User: A tryptophan sits on a loop in the binding site of this target, a Roadblock/LAMTOR2 domain-containing protein from Micromonosporaceae. The starting design is a helical minibinder of 77 residues.

Target: MASTTGPQFRIESVCDAVKSVAADGDAPTLVTLTATGATVTGRADVWPGGAPAADAIGATLAGMARLIARHPAMFDPTVAGYGVILPAERVAFAADRTGTTHHIQLPGVPTEPLRPDRWSAICDGLTAMINAAR

Starting binder: MEKNKYLTLEIARQFAFVDNLRKELGVKELDKLDEDVISFFDKKIKEGIDASTDEEAKKLREEWQKELKEIVKKYPR

Co-folded model of the target and the binder:
């Protein structure tokens, strides 16, 4: 049973983005993944002011997924996945078109441990975004 | 998302802004608020609103935050 449809990203692209983003600071970072690499889509300035980065991310991803579903022509069909890098929480997530969510643990002690319910919201949001990007 | 990169970034920024503001104000009618916010962006996209530069994106940011603040304020705490 084939589970792969459409473009696929390489996990190495996620790992490369993690290294680059974590070297730049602790800002939560949204990435768009294609077959050739990762592009940073949003950084700390996506979450302005005193917004708790991890708490707002799930809602942002869910909203984006609803808009992608309504306006597919606005979004690039070559997208192979979406990811979120959370340097302060020492984790990263990437969802692919097969329905798999990849979890990458960053080395070091998190300054802001990620609550399990926020973890699920991020993974669900990323999956919804890539499923909507048809 | 290279296509419409600036617009996509501003929409994501505004979802985060609304989520933060509704939490600070204690808004309870989350389903209705969510529908209003989605309808707001749906209208902007259908109108062909876009941004091609950092300066244009910044102007949209300021305008949209004012409008979305009024949307959030419609809901009781």
């Amino acid at each position: 049973m084939a589970s792969t449809t459409g473009p696929q990203f390489r996990i190495e692209s996620v790992c490369d983005a993690v290294k680059s983003v974590a070297a730049d600071g602790d800002a939560p970072t949204l990435v768009t993944l294609t077959a050739t690499g990762a592009t940073v889509t949003g950084r700390a300035d996506v979450w302005p002011g005193g917004a708790p980065a991890a708490d707002a991310i799930g809602a942002t991803l869910a909203g984006m997924a609803r808009l992608i579903a309504r306006h597919p022509a606005m979004f690039d069909p070559t997208v192979a996945g979406y990811g979120v890098i959370l340097p302060a929480e020492r984790v990263a997530f990437a969802a692919d078109r097969t329905g798999t969510t990849h979890h990458i643990q960053l080395p070091g002690v998190p300054t802001e441990p990620l609550r399990p319910d926020r973890w699920s919201a991020i993974c669900d949001g990323l999956t919804a975004m890539i499923n909507a990007a048809r | 998302m290279e296509k419409n990169k600036y617009l996509t970034l501003e929409i994501a920024r505004q979802f985060a802004f609304v989520d933060n503001l509704r939490k600070e104000l204690g808004v309870k009618e989350l389903d209705k608020l969510d529908e209003d916010v989605i309808s707001f962006f749906d209208k902007k996209i259908k109108e062909g609103i876009d941004a091609s530069t950092d300066e244009e994106a910044k102007k949209l940011r300021e305008e949209w935050q004012k409008e979305l603040k009024e949307i959030v304020k419609k809901y009781p705490r």

Reply: That is the target's W47, part of a site that spans loops, strands and a helical face. All structures and outcomes here are computed predictions, not measurements. Each mutant is compared with the parent, meaning the best design so far.

User: How does the T8I mutant compare with the parent in affinity?

Reply: It is predicted to outperform it, and becomes the parent. In the binder's first helix, threonine touches the target's F75, while isoleucine reaches both F75 and M74. A fully nonpolar side chain probably suits this greasy patch better, even though binder N4 loses a hydrogen bond to the M74 backbone.

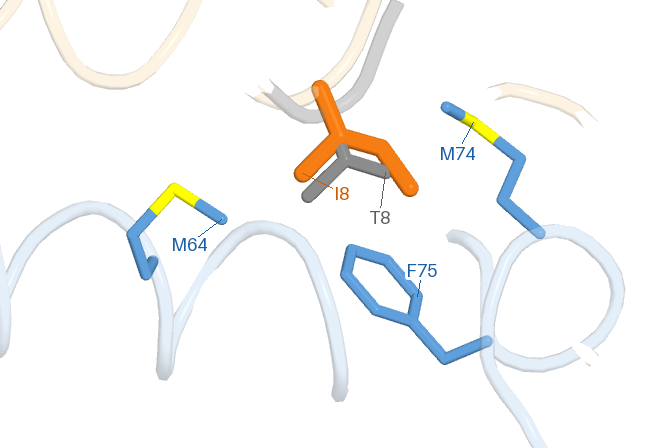
T8I, with the old side chain in gray, the new in orange, and target M64, M74 and F75 in blue. In every panel, a dashed line is a polar contact in that particular model; the description keeps to bonds found in a majority of the models.

User: What's the binding verdict on K23F with K46T?

Reply: Indifferent: no real change is predicted, so the parent stays. Binder K23 only grazes target D55 and A56, and binder K46 grazes target H71. Neither replacement holds a contact, so little seems to be lost or gained at these positions.

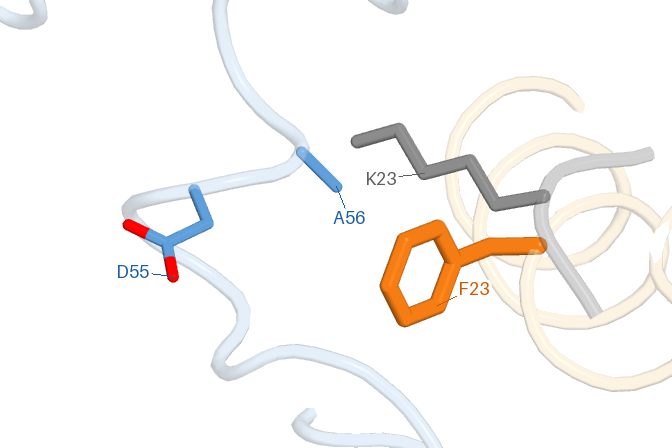
K23F beside target D55 and A56.

User: What is the net effect of D42Y?

Reply: A large loss in predicted binding, so D42 stays. From the binder's second helix, this aspartate forms a salt bridge with target R70 and a hydrogen bond with H71. Tyrosine removes the charge and adds bulk, which may undo both, but the mutant cannot be placed reliably and its contacts are unknown.

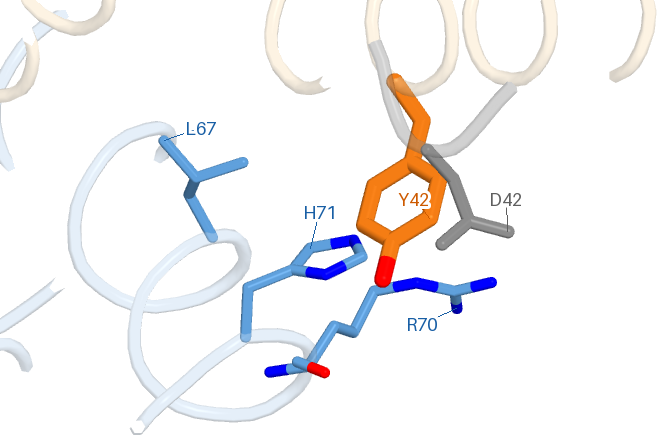
D42Y laid onto the parent's pose, with target L67, R70 and H71.

User: Does L9Y with R13F favor binding or disfavor it?

Reply: The pair is predicted to disfavor it and is dropped. Binder L9 rests on target T41 and G42; tyrosine meets T41, M64 and Y82, hydrogen bonding to the last. Position 13 trades its salt bridge with target D45 for contacts around L30, T60 and M64, and the binder shifts. The lost charge pair may be the cost, but the two changes are not separated here.

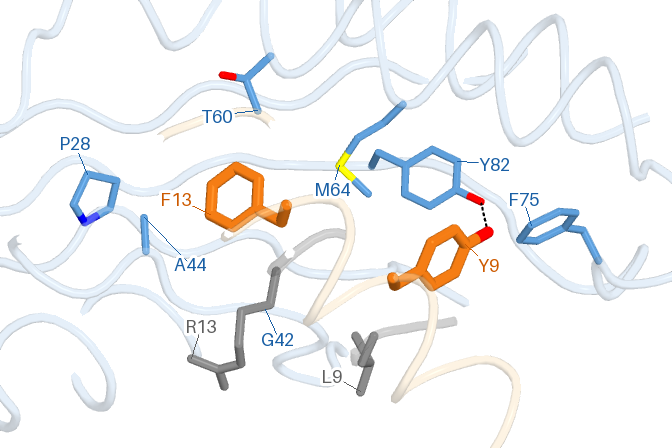
L9Y and R13F, with the old binder laid onto the new pose, near target G42, A44, T60, M64 and Y82.

User: How does the mutant with L9S and Q65M compare with the parent?

Reply: It comes out ahead in predicted affinity, and both changes carry forward. Serine exchanges leucine's contacts with target T41 and G42 for a hydrogen bond to the R43 backbone. In the binder's third helix, methionine reaches target W47, where glutamine has no lasting contact. Binder F17 also meets W47, and binder E35 pairs with target R66. Neither change can take the credit alone.

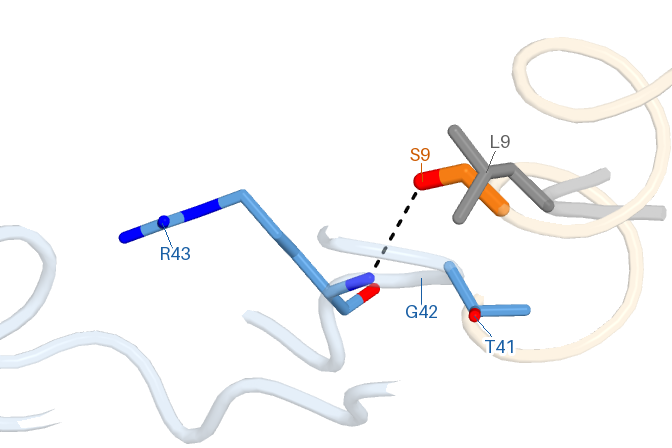
L9S beside target T41, G42 and R43.

User: What's the verdict on F15L?

Reply: No real change in modeled binding, so F15 stays. Both side chains lie against T60, G63 and M64 on the target's helix. Glycine leaves room on a helical surface, and either hydrophobic residue appears able to cover it.

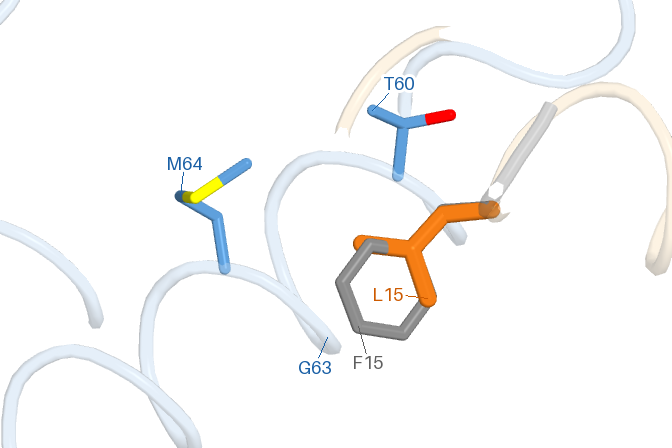
F15L with target T60, G63 and M64.

User: What is the net effect of M65E?

Reply: No net effect is predicted, and the parent keeps M65. Glutamate gives up methionine's contact with target W47; binder F17 also leaves that ring, while binder A16 meets it. The methionine thus looks dispensable, which hints that L9S matters more in the earlier pair.

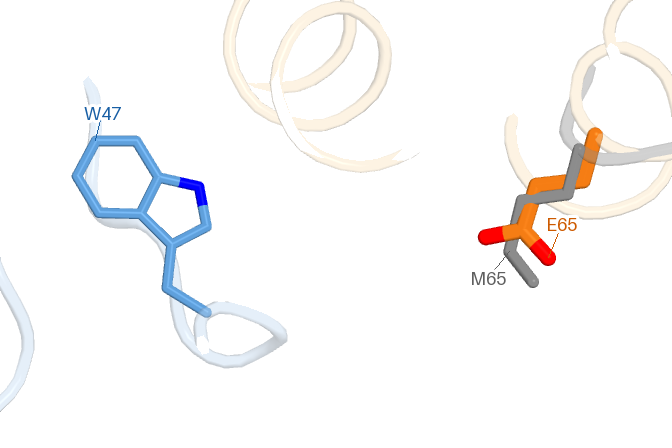
M65E with target W47.

User: Does I8Y favor binding or disfavor it?

Reply: It strongly disfavors it in the prediction, so I8 stays. In this parent, isoleucine touches target T41, M74 and F75. Tyrosine keeps T41 and F75 but exchanges M74 for M64. With threonine also behind isoleucine, the patch seems to prefer a medium-sized nonpolar group, and may have trouble accommodating a large ring or a hydroxyl.

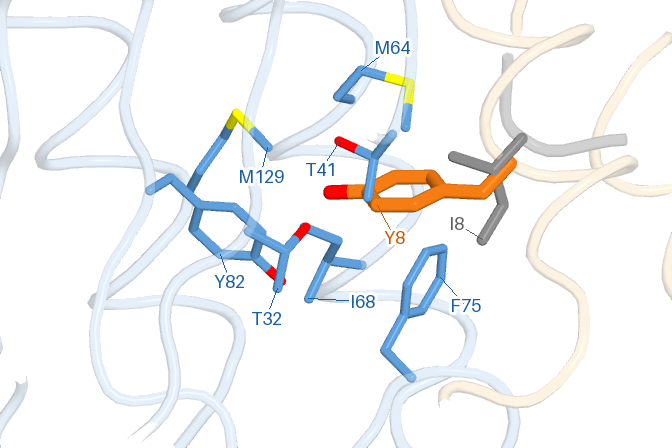
I8Y among target T41, M64, I68, F75 and Y82.

User: How does A12F compare with the parent?

Reply: It is predicted to bind better, and becomes the new parent. Alanine only brushes target T60 and M64. Phenylalanine sits against both and extends to L30, G42, R43 and A44. The ring probably fills a hollow between the target's helix and strands that a methyl group leaves empty.

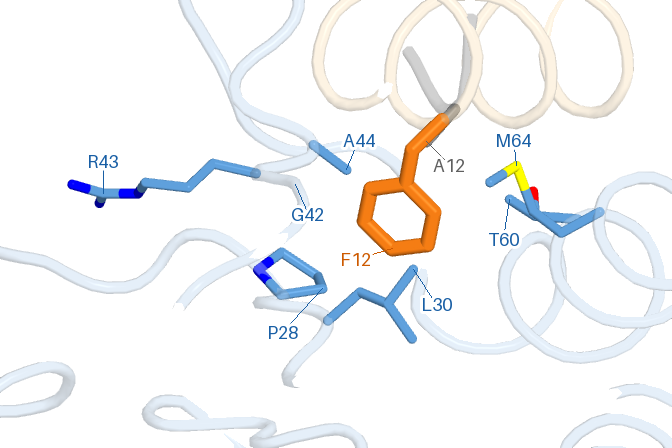
A12F among target L30, G42, R43, A44, T60 and M64.

User: What's the binding verdict on R13L?

Reply: Unfavorable: weaker binding is expected, and R13 stays. Arginine forms a salt bridge with target D45 and leans on V46, whereas leucine touches only A44. This loop seems to reward a charge partner more than a nonpolar neighbor.

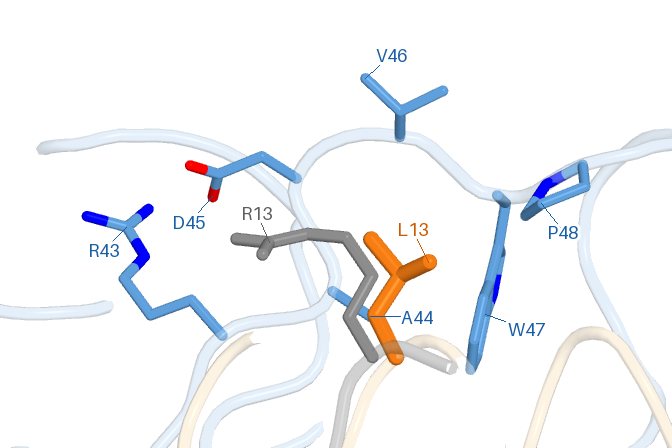
R13L beside target A44, D45, V46 and W47.

User: And the net effect of R13F alone?

Reply: A net loss in computed binding, so the parent stands. Like leucine, phenylalanine touches target A44 and gives up D45 and V46. Two different hydrophobic shapes fall short, which strengthens the inference that the salt bridge matters.

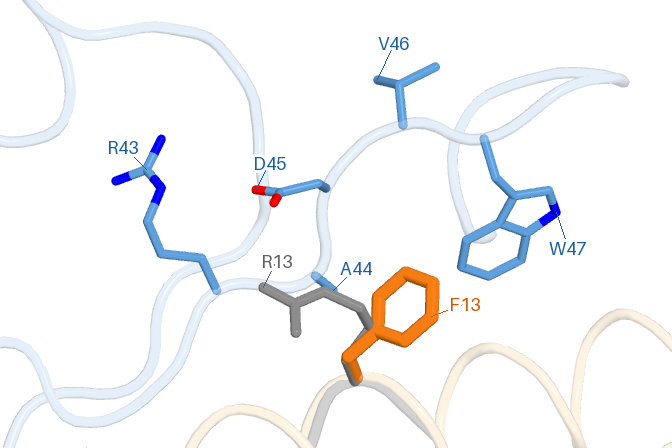
R13F beside target A44, D45, V46 and W47.

User: Does N20L with D34N favor binding or disfavor it?

Reply: Neither, by the prediction, and the pair is not kept. Binder position 20 moves from skimming target P52, A53 and A56 to resting on W47, while position 34 stays at the fringe of target R66. Binder K23 loses its salt bridge with target D55, which may offset the new contact.

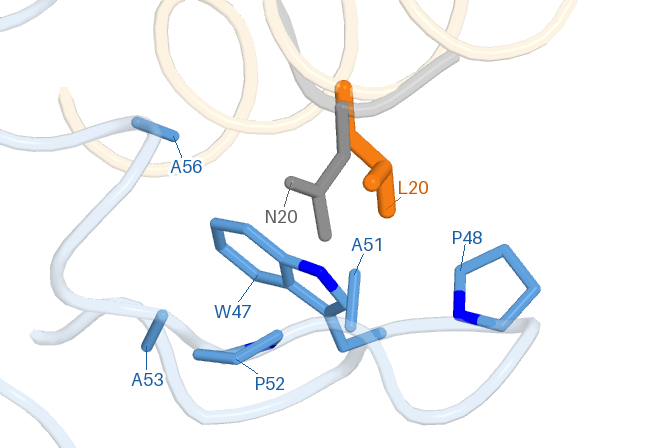
N20L near target W47, P52, A53 and A56.

User: How does E62I compare with the parent?

Reply: It matches it closely in predicted affinity, so E62 stays. Neither side chain at this third-helix position holds any contact with the target, so the added hydrophobic surface apparently has nothing to act on.

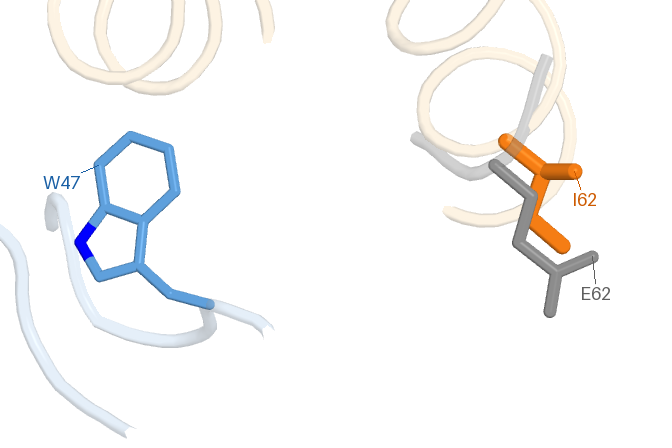
E62I with target W47.

User: What's the verdict on S9H with I45F?

Reply: Unfavorable: predicted binding is weaker, and neither is kept. Serine now sits only lightly against target T41, G42 and R43, while histidine lies against that strand, with hydrogen bonds to its backbone. At binder position 45, phenylalanine adds target L67 to isoleucine's H71 and M74. However, binder I8, I11 and K46 lose their contacts with target M74, L67 and H71, respectively. The larger residues may displace useful neighbors, though either change could be responsible.

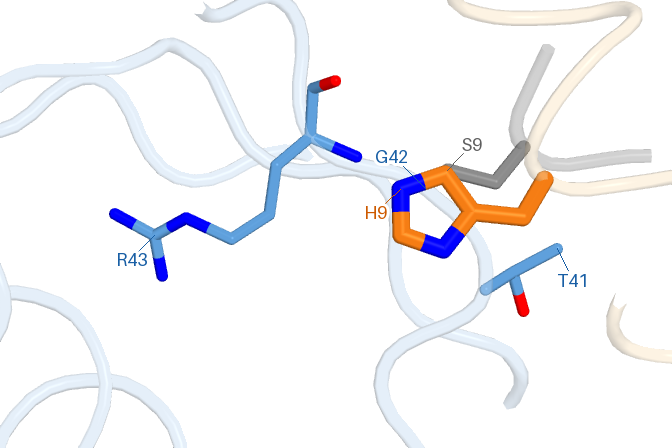
S9H beside target T41, G42 and R43.

User: What is the net effect of F12Q with I38F?

Reply: A net loss in modeled binding, so the parent stays. Glutamine retains target L30, T60 and M64 but loses the ring's reach to G42, R43 and A44. At binder position 38, phenylalanine adds target L67 to R66 and R70, and binder K46 ends up near the similarly charged R70. A polar group in the hollow and charge repulsion are both plausible costs, and this mutant cannot distinguish them.

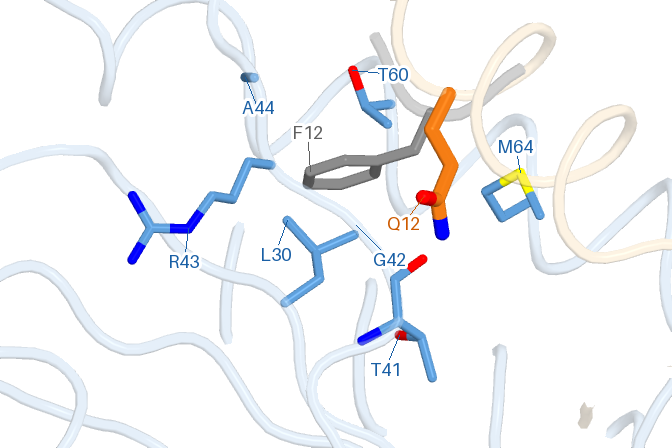
F12Q among target L30, G42, R43, A44, T60 and M64.

User: Does F17Y with D19Y favor binding or disfavor it?

Reply: The pair is predicted to favor it, and both changes enter the parent. Binder position 17 goes from a glancing contact with target V46 to lying against V46 and W47. Position 19 moves from target A56 to A59 and T60. The tyrosines probably cover more of the loop and helix flanking the binder's first helix, but their separate shares are unknown.

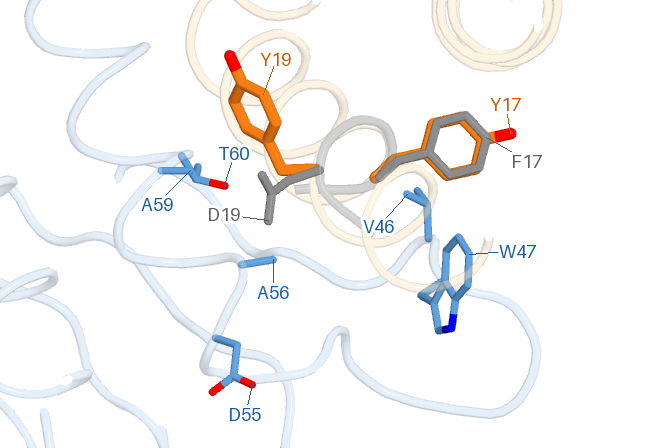
F17Y and D19Y with target V46, W47, A56, A59 and T60.

User: How does the mutant with I8T and F12M compare with the parent?

Reply: It falls far short in predicted affinity and is dropped. Threonine touches target T41 in place of M74 and F75. Methionine keeps part of the hollow but loses target R43 and M64, and binder N4 and L7 also let go of target M74. The changes come together, but the loss agrees with the separate gains from T8I and A12F.

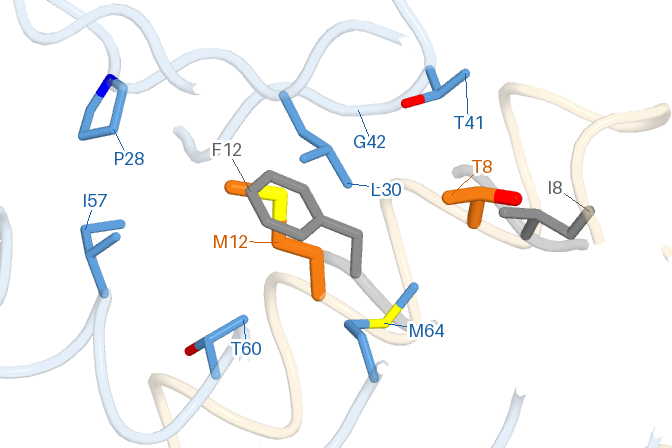
I8T and F12M with target L30, T41, G42, T60 and M64.

User: Which design is best overall?

Reply: The one carrying T8I, L9S, A12F, F17Y, D19Y and Q65M. It is predicted to bind far better than the starting design, and its interface is modeled with confidence.

Final binder: MEKNKYLISEIFRQFAYVYNLRKELGVKELDKLDEDVISFFDKKIKEGIDASTDEEAKKLREEWMKELKEIVKKYPR

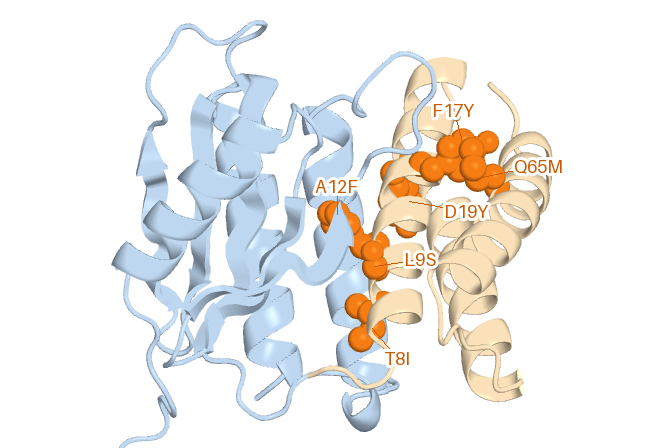
The final complex, with the target in pale blue, the binder in pale orange, and side chains that differ from the start as orange spheres.

User: What does this target want from a binder?

Reply: The predictions favor a hydrophobic center on the binder's first helix. Position 8 does best with a medium-sized nonpolar residue, isoleucine, against target M74 and F75. Position 12 does best with phenylalanine between target L30, T60 and M64. Position 15 accepts phenylalanine or leucine over target G63.

Around that center, they favor complementary charges: binder R13 for target D45, and binder D42 for target R70, with a hydrogen bond to H71. Serine at binder position 9 and tyrosines at 17 and 19 also fit, although their support comes only from paired changes. Changes at binder positions 20, 23, 34, 46, 62 and 65 make little difference when tried apart from those sites, and simply touching target W47 is no assurance of a gain.

The predictions argue against threonine or tyrosine at binder position 8, shrinking the ring at 12, hydrophobic replacements for R13, and tyrosine in place of D42. Added bulk also calls for care, since a larger side chain can gain contacts while its neighbors lose theirs.